A methionine, long, flexible and hydrophobic, sits in a loop of the target between an arginine and a phenylalanine. Around it lie a helix and further loops that mix nonpolar side chains with hydroxyls and charges. The target is a HECT domain-containing protein from the zebra mussel, Dreissena polymorpha, possibly just one domain of it, and the binder is a helical minibinder of 79 residues. All structures and outcomes here are a model's predictions, plausible but not checked by experiment.

Target sequence: MGKICQGIKVYPGLWTSVKESDINELYHSMRPTVPGVLSRIKYEFSDHSITLRCAEERIKEYLKIFIEDHIGDQGLPKLLQYWTASNILVVPTLHVSFTSQEGAERCPFVNSCIAQLNLSRMFVSCEEFVHEFKCYLNSREAQAFDSI

Starting binder sequence: SEDEDEAKVLLAMARYLLNQYRAFLRAAGASKDAARKAAYYKRQFEENKQKLQKHLQEKPEAFTKDQKAEAFSLLKALQ

Modelled complex:
């Protein structure tokens, strides 16, 4: 709560009227939803190849299914922590970019400073995509605990 | 490069489509649904083969030696 108050020093009367319940309502209104996340995704599609674009559209569909059916509202804080370094939806745009990494190298990766998720075009089934992305997210969580 | 990425996608898709065709073809004697899916995946595989052949002809440098060998094998499949 202390760092939130830096904006308030521009408006000196605001603190006298701010209640804890108002702050809690603000945080509650920032909770991620599946429609909210999906509507903010900007895909960096290939401009020059119909073949690559078709693969990328397939991965877009897999990501949508993953978020809707396998993550849900309850799983979004974990996904956003990975994607944006924040467990609430504080960015106006979530970016998806694509690679053609294969096999063991097709793991997703992020640049959380710009809220960019990079996905491999090389998945040809949704089951494969969902399974490997879940395993990757769980593996990173386990590694974070091990580093303590 | 985009040409190398395109080669990878075409090979992965051809591999997948051929495998799906063969799997549903094995089941087709017992299931009209499997026969219908086999026909679908065969058609998709033939379409992908045309794209793969064109890319190999026009951009052979986009394929590694192993990828060229796989491409030739896939192009011969179902002939």
């Amino acid at each position: 709560m202390g760092k939130i108050c830096q904006g308030i020093k521009v408006y000196p009367g605001l603190w006298t009227s701010v209640k804890e319940s108002d702050i809690n309502e603000l945080y509650h209104s920032m909770r991620p939803t599946v429609p909210g996340v999906l509507s903010r995704i900007k895909y960096e599609f290939s401009d020059h190849s119909i073949t690559l674009r078709c693969a990328e559209e397939r991965i877009k569909e897999y990501l949508k299914i993953f978020i809707e059916d396998h993550i849900g509202d309850q799983g979004l804080p974990k996904l956003l922590q990975y994607w944006t370094a924040s467990n609430i939806l504080v960015v106006p745009t979530l970016h998806v970019s694509f690679t053609s990494q294969e096999g063991a190298e097709r793991c997703p990766f992020v640049n959380s400073c710009i809220a960019q998720l990079n996905l491999s075009r090389m998945f040809v089934s949704c089951e494969e995509f969902v399974h490997e992305f879940k395993c990757y997210l769980n593996s990173r969580e386990a590694q974070a605990f091990d580093s303590i | 490069s985009e040409d190398e990425d395109e080669a990878k996608v075409l090979l992965a898709m051809a591999r997948y489509l051929l495998n799906q065709y063969r799997a549903f073809l094995r089941a087709a004697g017992a299931s009209k649904d499997a026969a219908r899916k086999a026909a679908y995946y065969k058609r998709q595989f033939e379409e992908n083969k045309q794209k793969l052949q064109k890319h190999l002809q026009e951009k052979p440098e986009a394929f590694t030696k192993d990828q060229k060998a796989e491409a030739f094998s896939l192009l011969k499949a179902l002939q």

The methionine is the target's M122. The binder approaches the site with its first helix. Near the start of that helix, E2, D5, E6, V9 and L10 meet the target's S49, T51, L52 and A55, with D5 also reaching target S100 and R121. Binder K8 lies against the target's E102 and M122, and farther along, M13 touches target R58 and Y16 touches target V124.

Each trial mutates the binder and is compared with the baseline, the best design so far.

Trial 1, E2P+E6A+L10Y, is predicted to impair binding severely. In the baseline, E2 rests on the target's L52, E6 hydrogen-bonds to target S49 and T51, and L10 also touches that threonine. The variant cannot be placed reliably, so its contacts are unknown. Alanine has no side-chain group for hydrogen bonding, but proline and the bulky tyrosine could also be responsible.

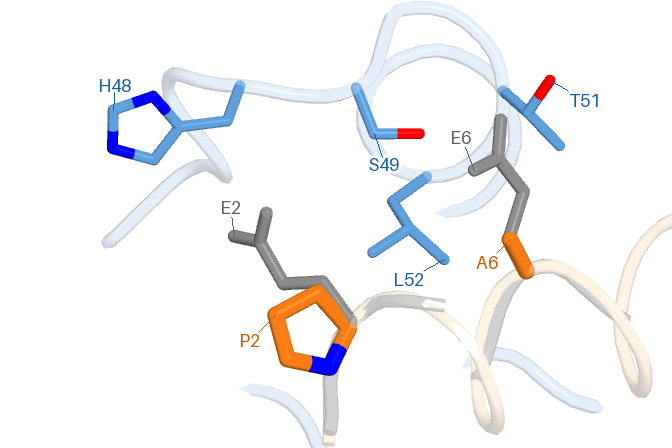
E6A and E2P near target H48, S49, T51 and L52, with the variant laid onto the earlier pose (old side chains gray, new ones orange, target residues blue). These views use one predicted model apiece and draw its polar contacts as dashes; the description keeps to bonds found in a majority of the models.

With E6A+K8Q in trial 2, computed binding goes down sharply, and again no dependable pose emerges. Besides removing the carboxylate of E6, this pair takes the charge from K8, which hydrogen-bonds to the backbone of target S100 and lies beside the acidic E102. E6A is common to both trials, which makes it a suspect without isolating it.

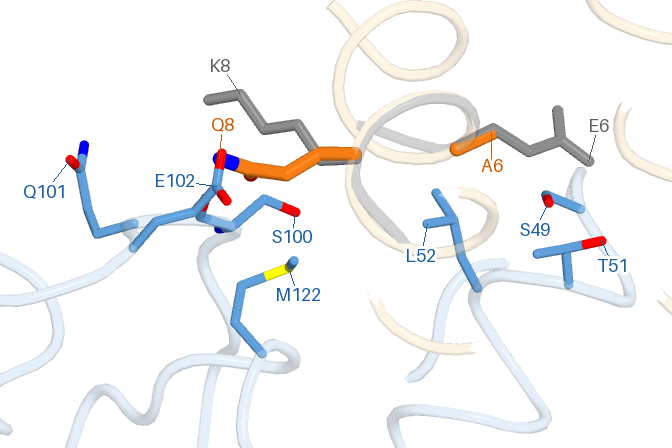
K8Q and E6A laid onto the earlier pose, near target S49, T51, L52, S100, E102 and M122.

Trial 3, K8R+Q67M, is a much poorer predicted binder. Arginine keeps the charge of K8 but carries it on a broad, flat group, while Q67, in the binder's third helix, only grazes the target's E102 in the baseline. The model finds no convincing placement, and we cannot tell which mutation is at fault.

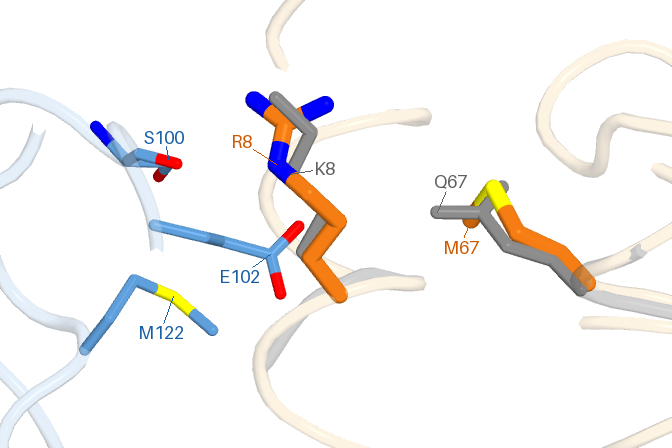
K8R and Q67M laid onto the earlier pose, beside target S100, E102 and M122.

In trial 4, Y16F scores far below the baseline. Only a hydroxyl is removed, and the ring that rests on the target's V124 remains, yet the pose becomes uncertain. The tyrosine shows no hydrogen bond to the target, so the contacts do not explain the loss.

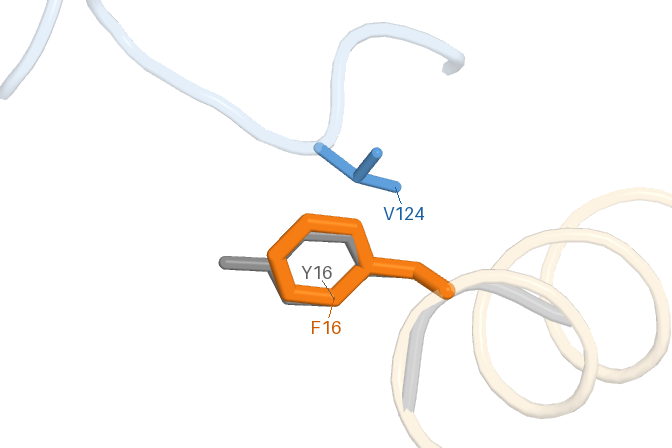
Y16F laid onto the earlier pose, next to target V124.

Trial 5, Y16Q+K51M, is a better predicted binder. Q16 still touches the target's V124, and it adds hydrogen bonds to target R106 and the backbone of M122. An amide can both donate and accept, which suits a loop with available polar groups. Elsewhere, binder V9 gains contact with target L52 and M122, while D5 lets go of S100 and R121.

Binder position 51, in the second helix, has no stable contact with the target before or after. Q16 is therefore the likelier cause, though this trial does not separate the two. Both mutations enter the baseline.

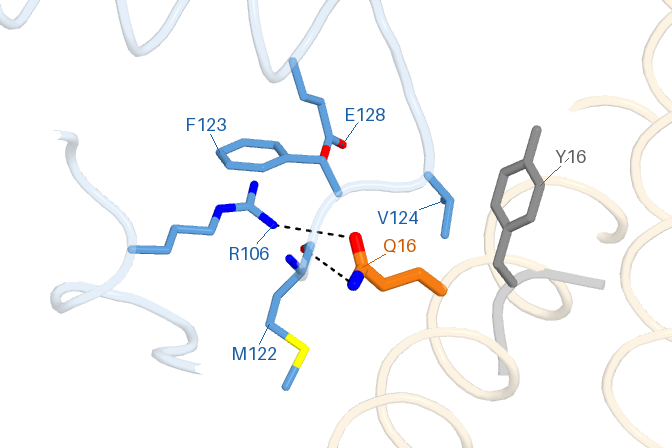
Y16Q among target R106, M122, F123, V124 and E128.

The modelled interface deteriorates badly with E6L+Q16N in trial 6, leaving no trustworthy pose. Leucine cannot reproduce the hydrogen bond from E6 to the target's S49. Asparagine keeps the amide of Q16 but is one carbon shorter and may not reach target R106 and M122. Either change could account for the result.

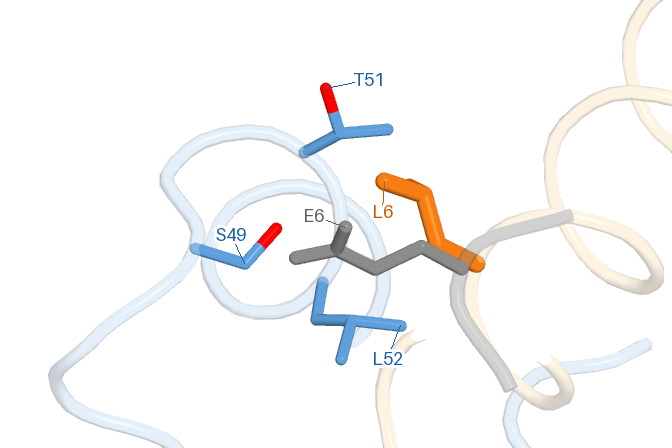
E6L beside target S49, T51 and L52.

In trial 7, M13Y+R43E+D66A is predicted to improve binding. Binder M13 lies against the target's A55, R58 and V124. Tyrosine keeps these contacts, extends to target M122 and F123, and hydrogen-bonds to the backbone of R121 and F123. Its ring supplies a broad surface and its hydroxyl a polar tip, a combination that appears to suit this spot. Binder K8, meanwhile, loses its hydrogen bond to target S100.

R43E in the second helix and D66A in the third make no lasting target contact, so the contacts point to Y13 without proving its share. All three are carried forward.

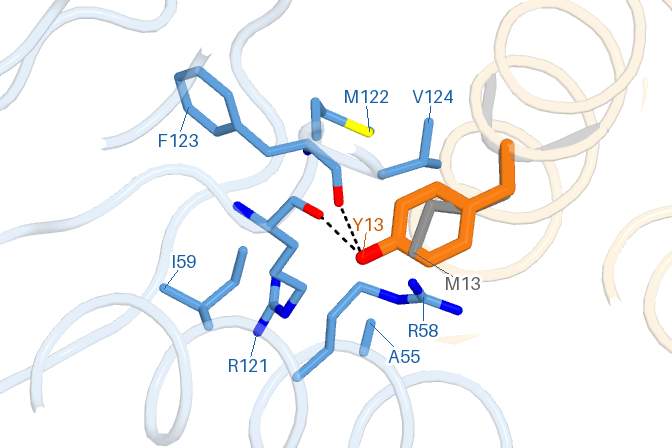
M13Y among target A55, R58, I59, R121, M122, F123 and V124.

Trial 8, D5H+K8T+L17I, scores far below this baseline. Binder D5 touches the target's L52, K8 now only brushes target S100 and M122, and L17 rests on target V124. The variant has no reliable pose. Threonine and isoleucine branch close to the backbone and generally suit helices less well than the residues they replace, but that is only one possible explanation.

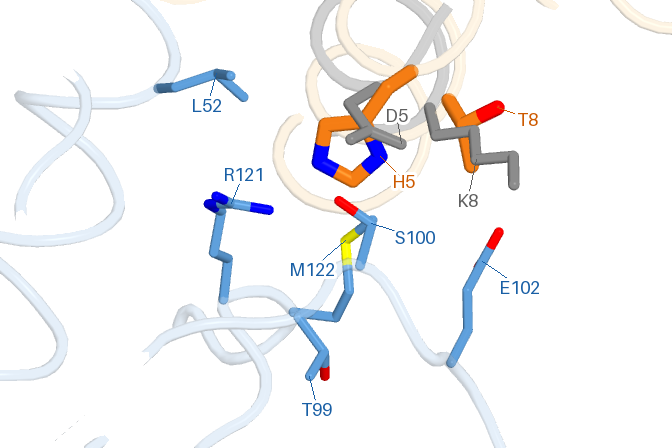
D5H and K8T laid onto the earlier pose, near target L52, S100, E102, R121 and M122.

Computed binding goes up in trial 9, with L17N. Both the old leucine and the new asparagine touch the target's V124, and no new hydrogen bond to the target appears. The gain belongs to this single mutation, but the contacts do not say why a polar residue does better beside a valine. N17 joins the baseline.

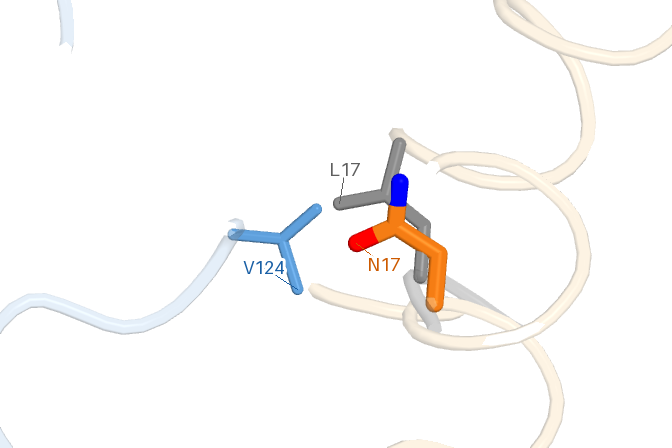
L17N next to target V124.

Trial 10, E6S+K8W, is predicted to impair binding greatly. Binder S6 keeps the hydrogen bond to the target's S49 and the contact with T51, but no longer lies against S49 and L52 as glutamate does. W8 makes fuller contact with target S100 and M122 than lysine does. That added contact either fails to offset the shorter residue at position 6 or carries a cost of its own.

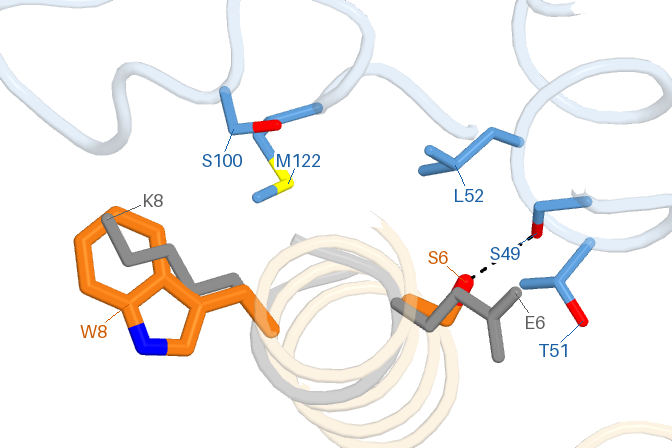
E6S and K8W with target S49, T51, L52, S100 and M122.

With Q16Y in trial 11, the modelled interface deteriorates markedly. The restored tyrosine touches the target's V124 and S125 but loses glutamine's hydrogen bonds to target R106 and the backbone of M122 and V124. Its neighbors suffer too: binder V9 and A12 leave target M122, and Y13 loses its bond to the R121 backbone. Binder D5 regains its salt bridge with target R121 and K8 settles against M122, without rescuing the design.

This reversal isolates position 16, as trial 5 could not. Read alongside the phenylalanine and asparagine variants, it suggests that the position favors an amide with enough reach.

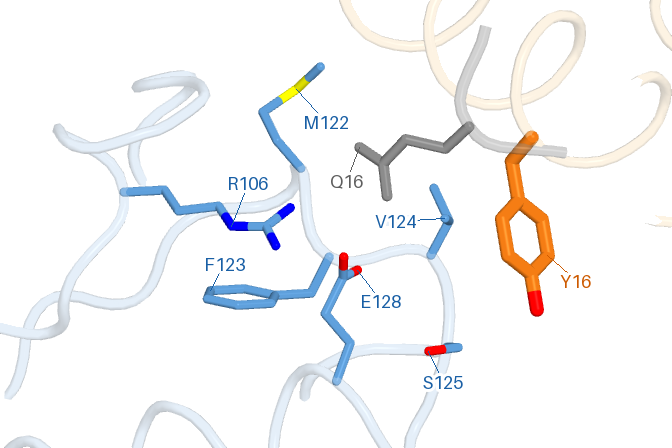
Q16Y among target R106, M122, F123, V124, S125 and E128.

Y13A, in trial 12, makes a much poorer predicted binder. Alanine keeps only a faint contact with the target's V124, giving up tyrosine's spread across target A55, R58 and R121 to F123, along with its backbone hydrogen bonds. Even binder E2 loses touch with target L52. Y13 appears to be an anchor, although removing ring and hydroxyl together cannot tell us which matters more.

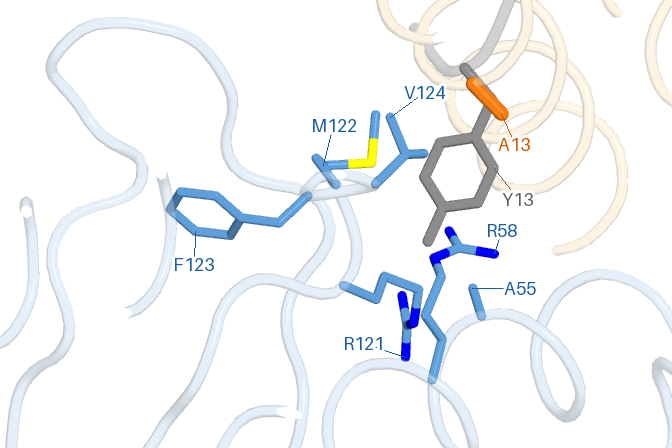
Y13A with target A55, R58 and R121 to V124.

In trial 13, E2T+E6S+R15L sends computed binding far down. The mutations shorten binder E2, which rests on the target's H48 and L52, shorten E6 again, and remove the salt bridge between binder R15 and target E102. No credible pose results, and the three effects cannot be separated.

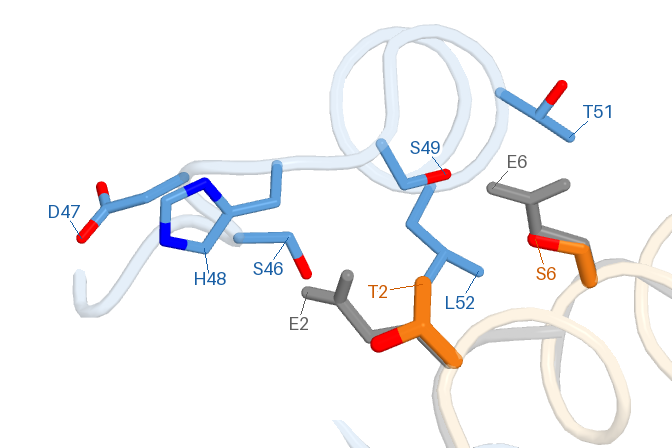
E6S and E2T laid onto the earlier pose, beside target S46 to S49, T51 and L52.

Trial 14, Y13L+Q20T, scores far below the baseline. Leucine reaches the target's R58 and V124 but not the rest of tyrosine's footprint, and its side chain cannot form hydrogen bonds. Binder Q20 hydrogen-bonds to target E128, whereas the shorter threonine merely skims V124. The result is consistent with position 13 needing more than hydrophobic bulk, though the loss at position 20 may contribute.

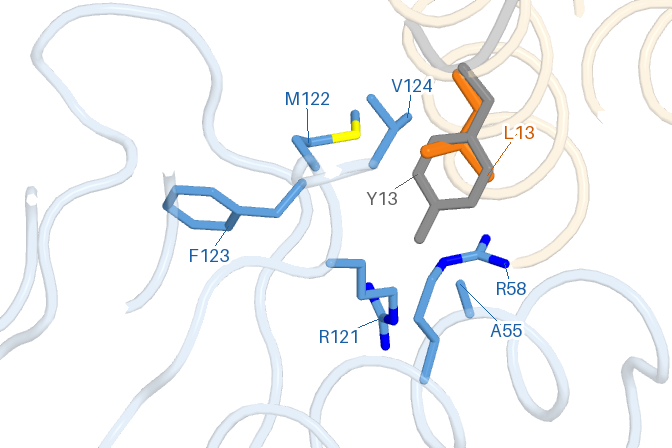
Y13L with target A55, R58 and R121 to V124.

K8Y+R15Y+Q20F in trial 15 yields a far poorer predicted binder, and one that adopts a different pose. Y8 now meets the target's A104, E132 and C135, Y15 meets target A104 and E105, and F20 meets target F145, D146 and S147. The salt bridge from binder R15 to target E102 and the hydrogen bond from Q20 to target E128 are gone. Aromatic rings readily find surfaces to lie on, but new contacts need not add up to a better interface.

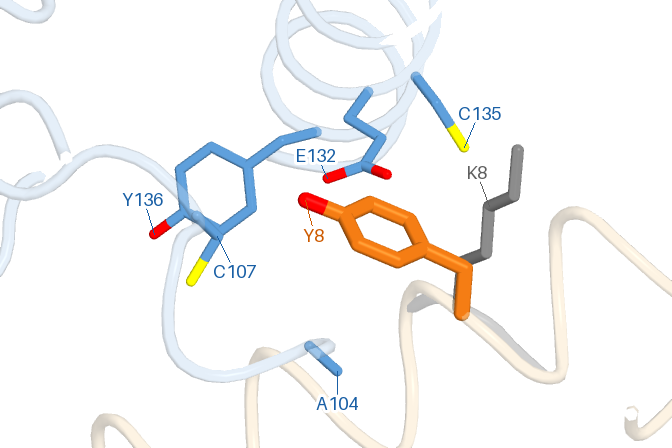
K8Y near target A104, C107, E132, C135 and Y136, with the old binder laid onto the new pose.

Trial 16, E6N, is predicted to impair binding substantially. Like serine, asparagine keeps the hydrogen bond to the target's S49 and the contact with T51 while losing the wider contact with S49 and L52. Binder E2 also leaves target L52, and V9 gains target T51. This single mutation shows that the hydrogen bond alone is not enough. Glutamate's length, its charge or both probably matter, which fits the alanine, leucine and serine variants too.

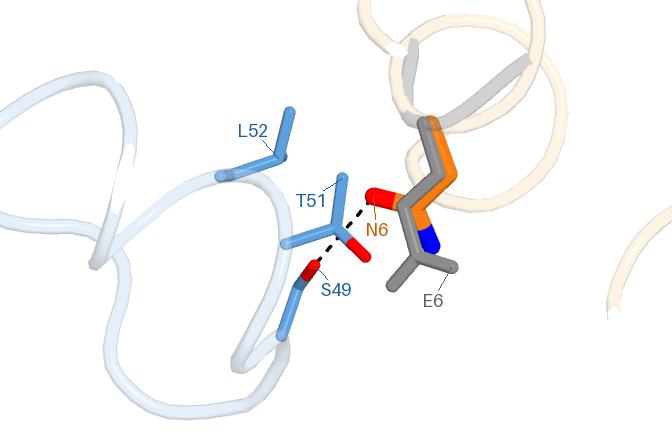
E6N beside target S49, T51 and L52.

In trial 17, E2G+K8H scores below the baseline. H8 lies against the target's S100, E102 and M122 and hydrogen-bonds to E102, more than lysine manages here. Glycine, however, retains only a trace of E2's contact with target H48 and L52, and it tends to loosen helices. That cost may outweigh a gain from histidine, but neither is tested alone.

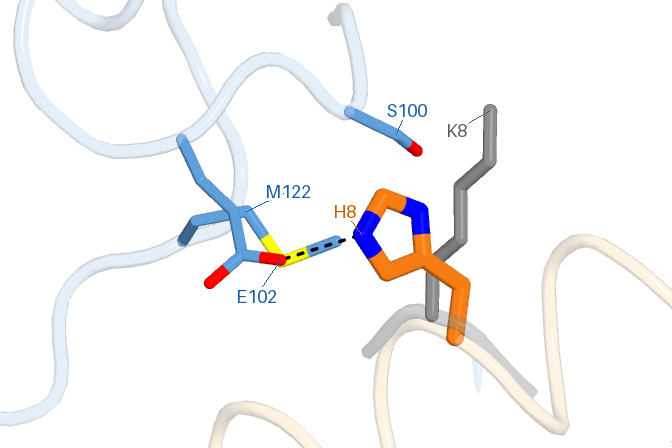
K8H with target S100, E102 and M122.

The best design overall is the one from trial 9, carrying M13Y+Y16Q+L17N+R43E+K51M+D66A. It is a far better predicted binder than the starting design, and its interface is modelled with confidence.

Final binder sequence: SEDEDEAKVLLAYARQNLNQYRAFLRAAGASKDAARKAAYYKEQFEENKQMLQKHLQEKPEAFTKAQKAEAFSLLKALQ

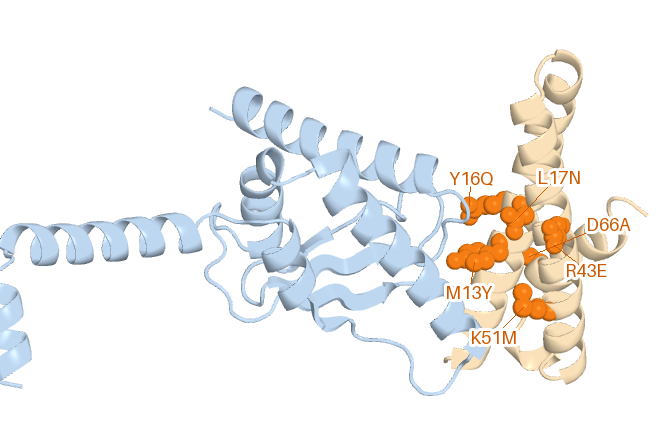
The whole final complex, with the target pale blue, the binder pale orange and the side chains that differ from the start as orange spheres.

The predictions favor a helix that runs from the target's S49, T51 and L52 to its R121 to V124 loop and engages that loop's backbone as well as its side chains. Three binder positions have the clearest support. Position 13 favors tyrosine, with a broad ring and a hydroxyl that reaches the backbone. Position 16 favors glutamine, whose amide links target R106 and the same loop. Position 6 favors glutamate, which hydrogen-bonds to target S49 while lying along T51 and L52.

At binder position 17, asparagine is preferred to leucine for reasons the contacts leave open. The small nonpolar V9, L10 and A12 fill in against target T51, L52 and M122. Binder E2 covers target H48 and L52, and R15 and Q20 pair with target E102 and E128, so these three seem worth keeping, though none is mutated alone.

The predictions argue against shortening or neutralizing binder position 6, shrinking position 13, and placing an aromatic ring at position 16. They also counsel caution at position 8, where every replacement, always made alongside other mutations, scores lower even when it adds contact.